Designing a nanobody against an HU family DNA-binding protein

The target is an HU family DNA-binding protein from Neisseriales, possibly a single domain of it.

Target sequence: MMSSPPTVRNLKLLIRNLRTGQHLKLAIFKHLKGKTMKKAELIKHVASHANVTQGQAEDVINALTTAIRDTVRAGGEIALPDLGKFSSTARAARTSRNPRTGETVEVAAKRVPKFSPTTSFKQLLSDK

Starting nanobody sequence: EVQLVESGGGLVQAGGSLRLSCAASGFDFSKRWMYWYRQAPGKEREWVAAINTAGTPFYADSVKGRFTISRDNSKNTVYLQMNSLKPEDTAVYYCNVYIFWRRRGSGDYWGQGTQVTVSS

Computed backbone of the complex, before any changes:
Amino acid sequence: MMSSPPTVRNLKLLIRNLRTGQHLKLAIFKHLKGKTMKKAELIKHVASHANVTQGQAEDVINALTTAIRDTVRAGGEIALPDLGKFSSTARAARTSRNPRTGETVEVAAKRVPKFSPTTSFKQLLSDK
Amino acid sequence: EVQLVESGGGLVQAGGSLRLSCAASGFDFSKRWMYWYRQAPGKEREWVAAINTAGTPFYADSVKGRFTISRDNSKNTVYLQMNSLKPEDTAVYYCNVYIFWRRRGSGDYWGQGTQVTVSS
């Protein structure tokens, strides 16, 4: 059986959905225009979401940053759920040339930071 | 003001031992990981060892089994016991801490270093 034609209730619902859609598009547009969140704004956001003071939020953010750096520097790994894993990886030794003098310099093998996103984070921007 | 003062370097024959100390002030020592780095002439500064707030040590592969890092929170001091020294351990040794300050950002802080020279 084919669906019934629209009624007055369906028209009111359609108008409401159009207004909701316009509001959603405006919110998405504002989010895209504000694509860089500075540290002060992040602190305010975290404090509001977690219901703590801005000073406490800043302390937690700084402690988290420090924990990641310390763990990776010592050869460890640390993962954040739904984001990914922080670790290190080896970069091979190589030679390079000083562009000003032409001298050949040796660049030693060293560890470099690595970030490995979770599957859910990789798919965050998917249109599926 | 953050200050890190290394001491205990010197000249030693291969196979010998030295103990380095780093006296720290100007921050909450007990809440920070502490690090030793070294820099040989003409080379990049390289990580040697770390010790976390619980006293758990971590080492670069090149020094595992020969070097021991420790800390004394009552003296705000971190130590590096270096045994079985090799000529390739010759370097200036630096104490290091990373600090994130509220509203002032972050930075790595370094001592002036102490020279370790291992003769063959």

The target's site is mostly helical, running from G55 to A74, with K39, loop residue G75 and strand residues K110 and R111 completing it. Numbering is sequential along each chain and follows no antibody scheme. All complexes here are modeled and all outcomes predicted, not measured. Edits are always to the binder, and each variant is compared with the reference, the best design so far.

What does Y35R do in CDR1, where the tyrosine hydrogen-bonds to target D70 and packs against R73? Predicted binding is greatly reduced, and no reliable complex emerges. Arginine might pair with D70, but it probably suffers from losing the ring and bringing positive charge next to R73.

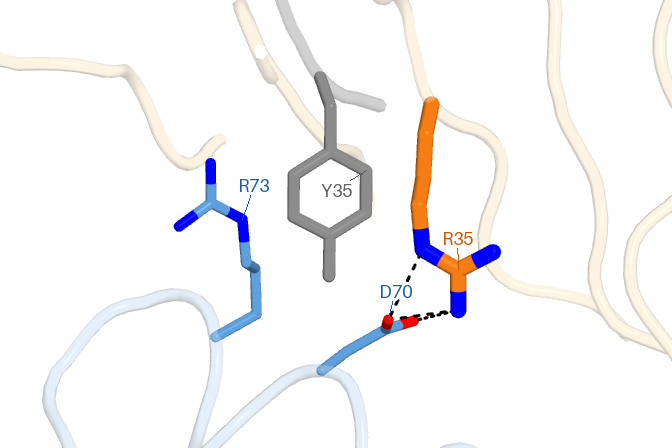
Y35R beside target D70 and R73, with the old side chain gray, the new one orange and target residues blue. Each close-up shows one of several predicted models, with close polar atoms joined by dashes; a bond that most other predictions lack is treated as absent in the text.

How do F100Q and R103N fare in CDR3? F100 rests on target K39, N62 and T65, while R103 hydrogen-bonds to E58 through its backbone. Predicted binding is essentially unchanged, so the reference stays. Q100 keeps N62 and T65, and N103 only grazes E58. The contacts given up may be dispensable, or the edits may offset each other.

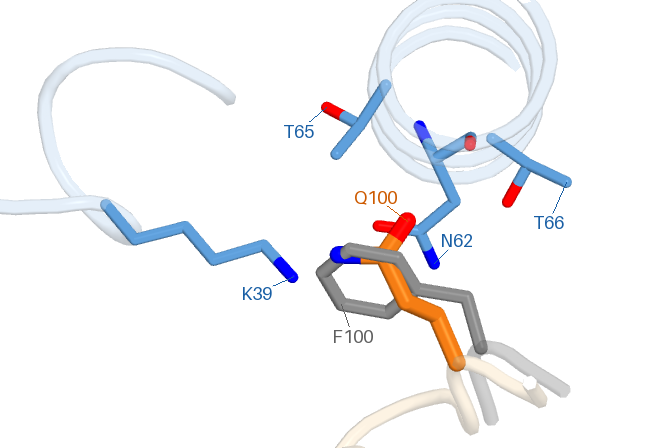
F100Q with target K39, N62, T65 and T66.

What follows from R102S with D108E, also in CDR3? R102 lies along target G55 and E58, hydrogen-bonds to the G55 backbone and forms a salt bridge with D59. D108 pairs with target R69 and R73. The variant is predicted to bind much worse and has no trustworthy placement. Serine lacks arginine's reach and charge, though the longer acid at 108 could also contribute.

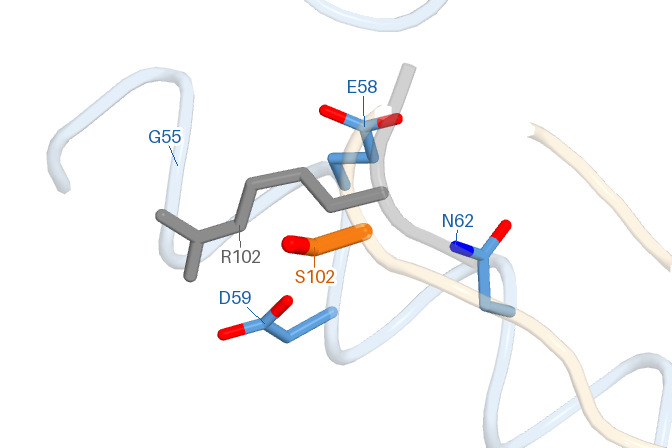
R102S, overlaid on the reference pose, with target G55, E58, D59 and N62.

And R102N alone, at the residue that meets target G55, E58 and D59? Predicted affinity decreases sharply, leaving the pose uncertain. Asparagine can form hydrogen bonds, but this acidic patch seems to need a long, positively charged side chain.

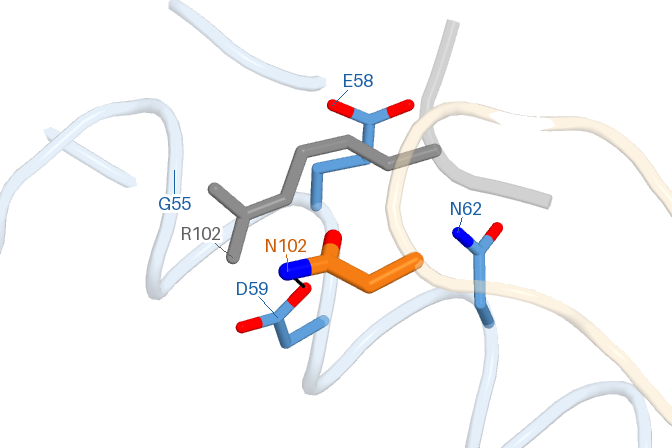
R102N with target G55, E58, D59 and N62.

What about F100Y with R102M, changing the ring on target K39, N62 and T65 and the arginine paired with D59? Predicted binding is reduced, and the model settles on no dependable arrangement. Methionine offers length without charge, a plausible cause, but the added hydroxyl at 100 cannot be judged separately.

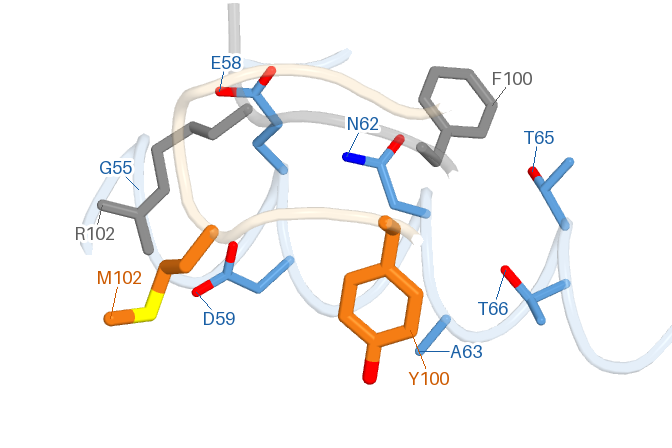
F100Y and R102M with target G55, E58, D59, N62, A63, T65 and T66.

How does R32L combine with R102L? R32, in CDR1, only brushes target T66, whereas R102 engages G55, E58 and D59. The pair is computed to be strongly unfavorable, with no clear docking. Leucine cannot form the salt bridge at 102, which fits the earlier substitutions there, although R32L may share the cost.

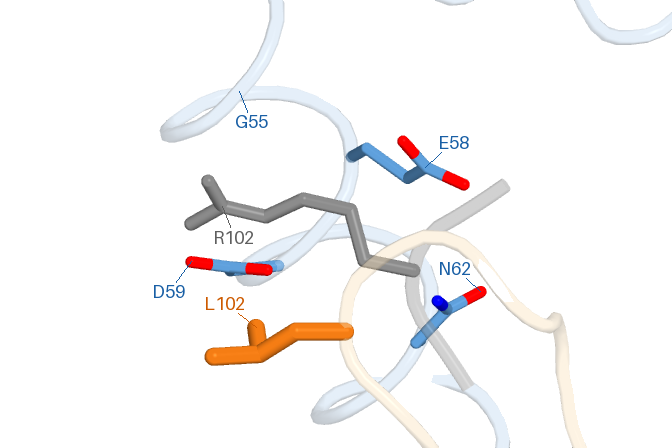
R102L with target G55, E58, D59 and N62.

What happens with Y35I and N96G? Y35 touches target D70 and R73, and N96, in CDR3, hydrogen-bonds to R73. Predicted affinity drops steeply, and the binder's position is unresolved. Removing both the ring and the amide probably leaves R73 poorly supported.

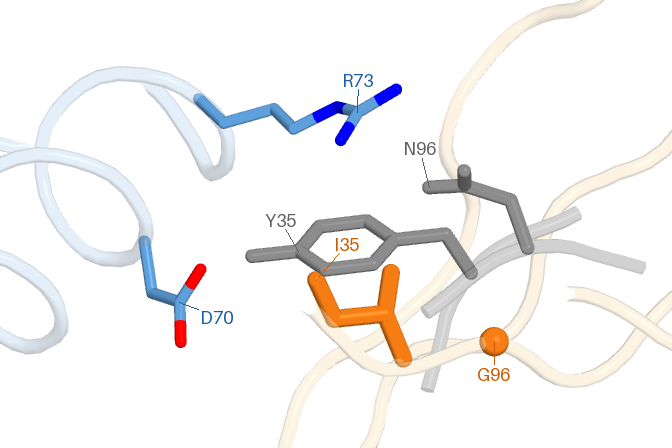
Y35I and N96G with target D70 and R73.

Where do R32E and F58A lead? R32 is at the edge of target T66, and F58, in CDR2, covers A74. This variant is predicted to bind far worse and yields no convincing complex. Alanine may leave A74 exposed, or the charge reversal at 32 may matter.

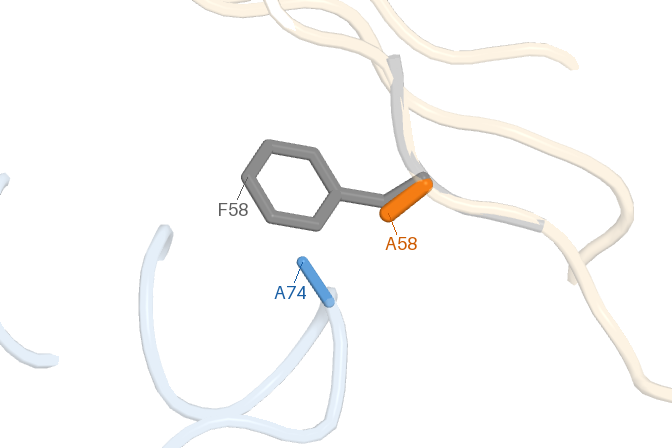
F58A, overlaid on the reference pose, with target A74.

What comes of W33I with Y98S? W33, in CDR1, sits against target D70 and A74, and Y98, in CDR3, against T66 and R69. Predicted binding is heavily reduced, with no secure pose. Both edits remove broad rings, so lost packing along the helix is a likely explanation.

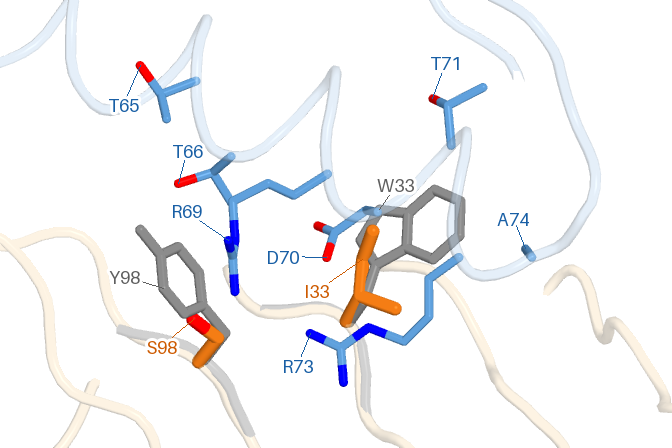
W33I and Y98S, overlaid on the reference pose, with target T65, T66, R69, D70, T71, R73 and A74.

How does Y35N do in place of the tyrosine on target D70 and R73? The edit is computed to be very unfavorable, and the complex is poorly defined. A small amide can donate a hydrogen bond but probably cannot fill the ring's space.

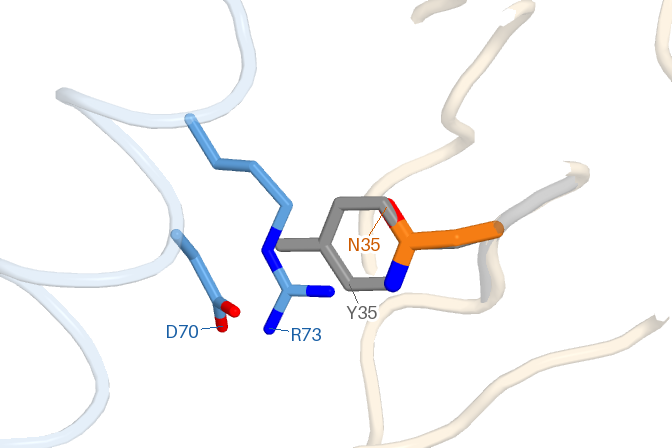
Y35N, overlaid on the reference pose, with target D70 and R73.

What is the effect of W33Q, at the tryptophan lying on target D70 and A74? Predicted affinity decreases markedly, and no credible placement results. This lone edit suggests that the large, flat surface of tryptophan matters and that a flexible polar chain cannot replace it.

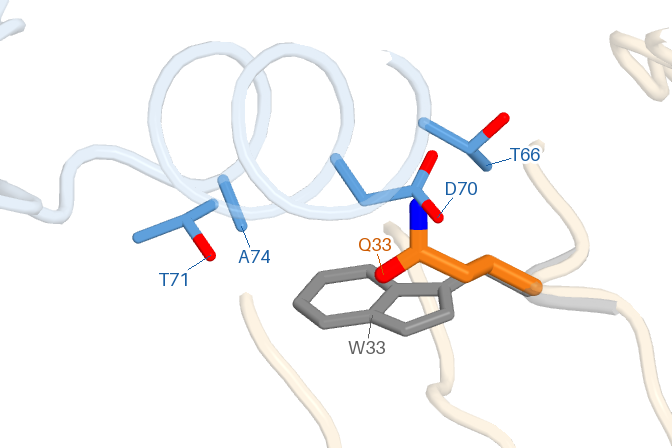
W33Q, overlaid on the reference pose, with target T66, D70, T71 and A74.

What about Y35L with R103K, changing the ring at target D70 and R73 and the residue whose backbone bonds to E58? The variant is predicted to bind much worse, with its pose in doubt. Lysine preserves charge and backbone, so the missing ring is the likelier cause, though this pair does not isolate it.

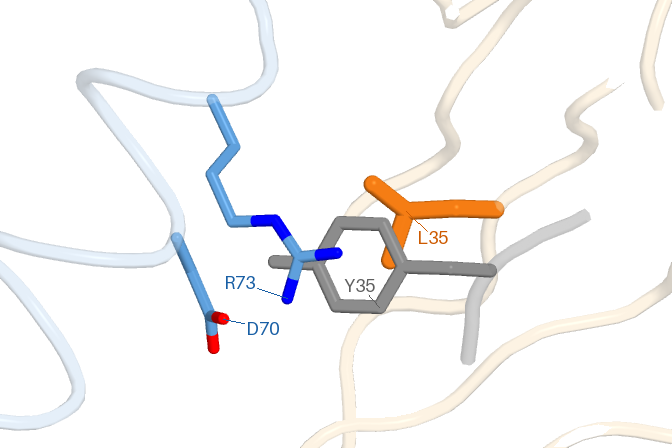
Y35L with target D70 and R73.

How does F100I alter the design, given that F100 contacts target K39, N62 and T65? Predicted binding is improved, and this variant becomes the reference. I100 keeps N62 and T65 but leaves K39, and binder D108 loses its salt bridge to R69. These contacts do not explain the gain, though a compact nonpolar side chain may fit the helix better.

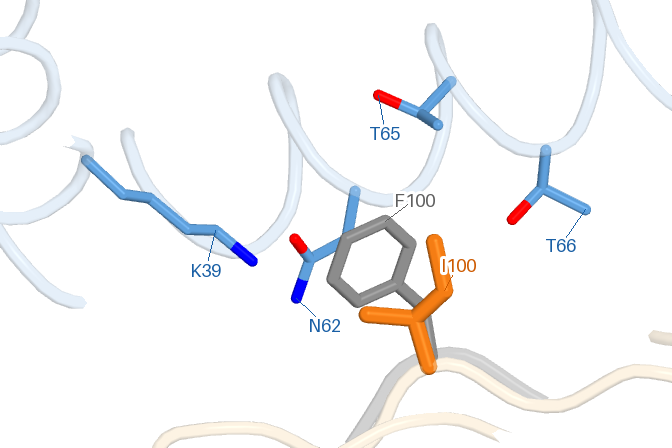
F100I with target K39, N62, T65 and T66.

What do F58Y and I100Q do, where F58 rests on target A74 and I100 on N62 and T65? Predicted affinity decreases, so the reference keeps F58 and I100. The packing partners persist, Q100 adds a hydrogen bond to T66, and binder D108 regains R69. Extra polar contacts evidently guarantee nothing, perhaps because either new polar group must shed water to sit there.

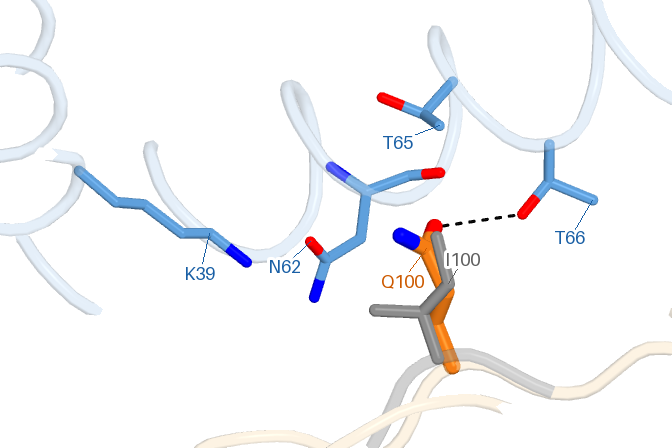
I100Q with target K39, N62, T65 and T66.

How do Y35F and Y98F fare? In the reference, Y35 hydrogen-bonds to target D70 and packs against R73, while Y98 lies on R69. The pair is computed to be favorable and joins I100 in the new reference. F35 packs against D70 and R73 without the hydrogen bond, and F98 stays on R69. The rings seem to matter more than their hydroxyls, though neither edit can be credited alone.

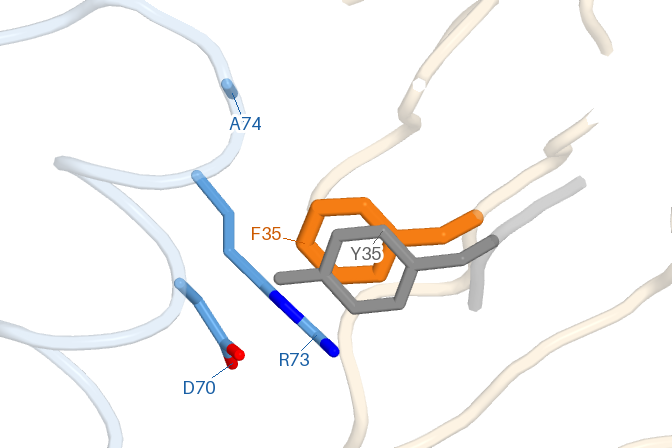
Y35F with target D70, R73 and A74.

The best design overall carries Y35F, Y98F and F100I. It is predicted to bind far better than the start, with moderate confidence in the modeled interface.

Final nanobody sequence: EVQLVESGGGLVQAGGSLRLSCAASGFDFSKRWMFWYRQAPGKEREWVAAINTAGTPFYADSVKGRFTISRDNSKNTVYLQMNSLKPEDTAVYYCNVFIIWRRRGSGDYWGQGTQVTVSS

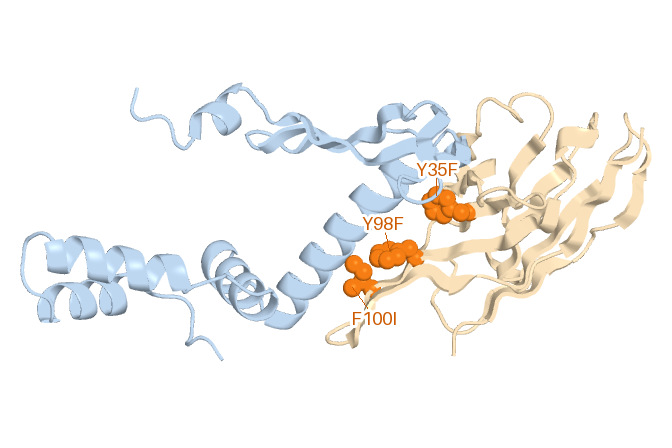
The final complex, with the target pale blue, the binder pale orange and side chains that differ from the start as orange spheres.

The predictions favor broad aromatic cover over the target helix: binder W33 on D70, T71 and A74, F35 on D70 and R73, and F98 on R69, with F58 and framework W47 also meeting A74. At 100 they favor compact, nonpolar isoleucine against N62 and T65. At 102 they favor arginine, reaching target D59 and the G55 backbone.

Polar contacts complete the model. Binder Y37, N96 and D108 hold target R73, the R103 backbone bonds to E58, and framework E44 pairs with K110, though none of these is tested alone. The predictions argue against removing the rings at 33 or 35, neutralizing 102, or assuming that another hydrogen bond means a better binder.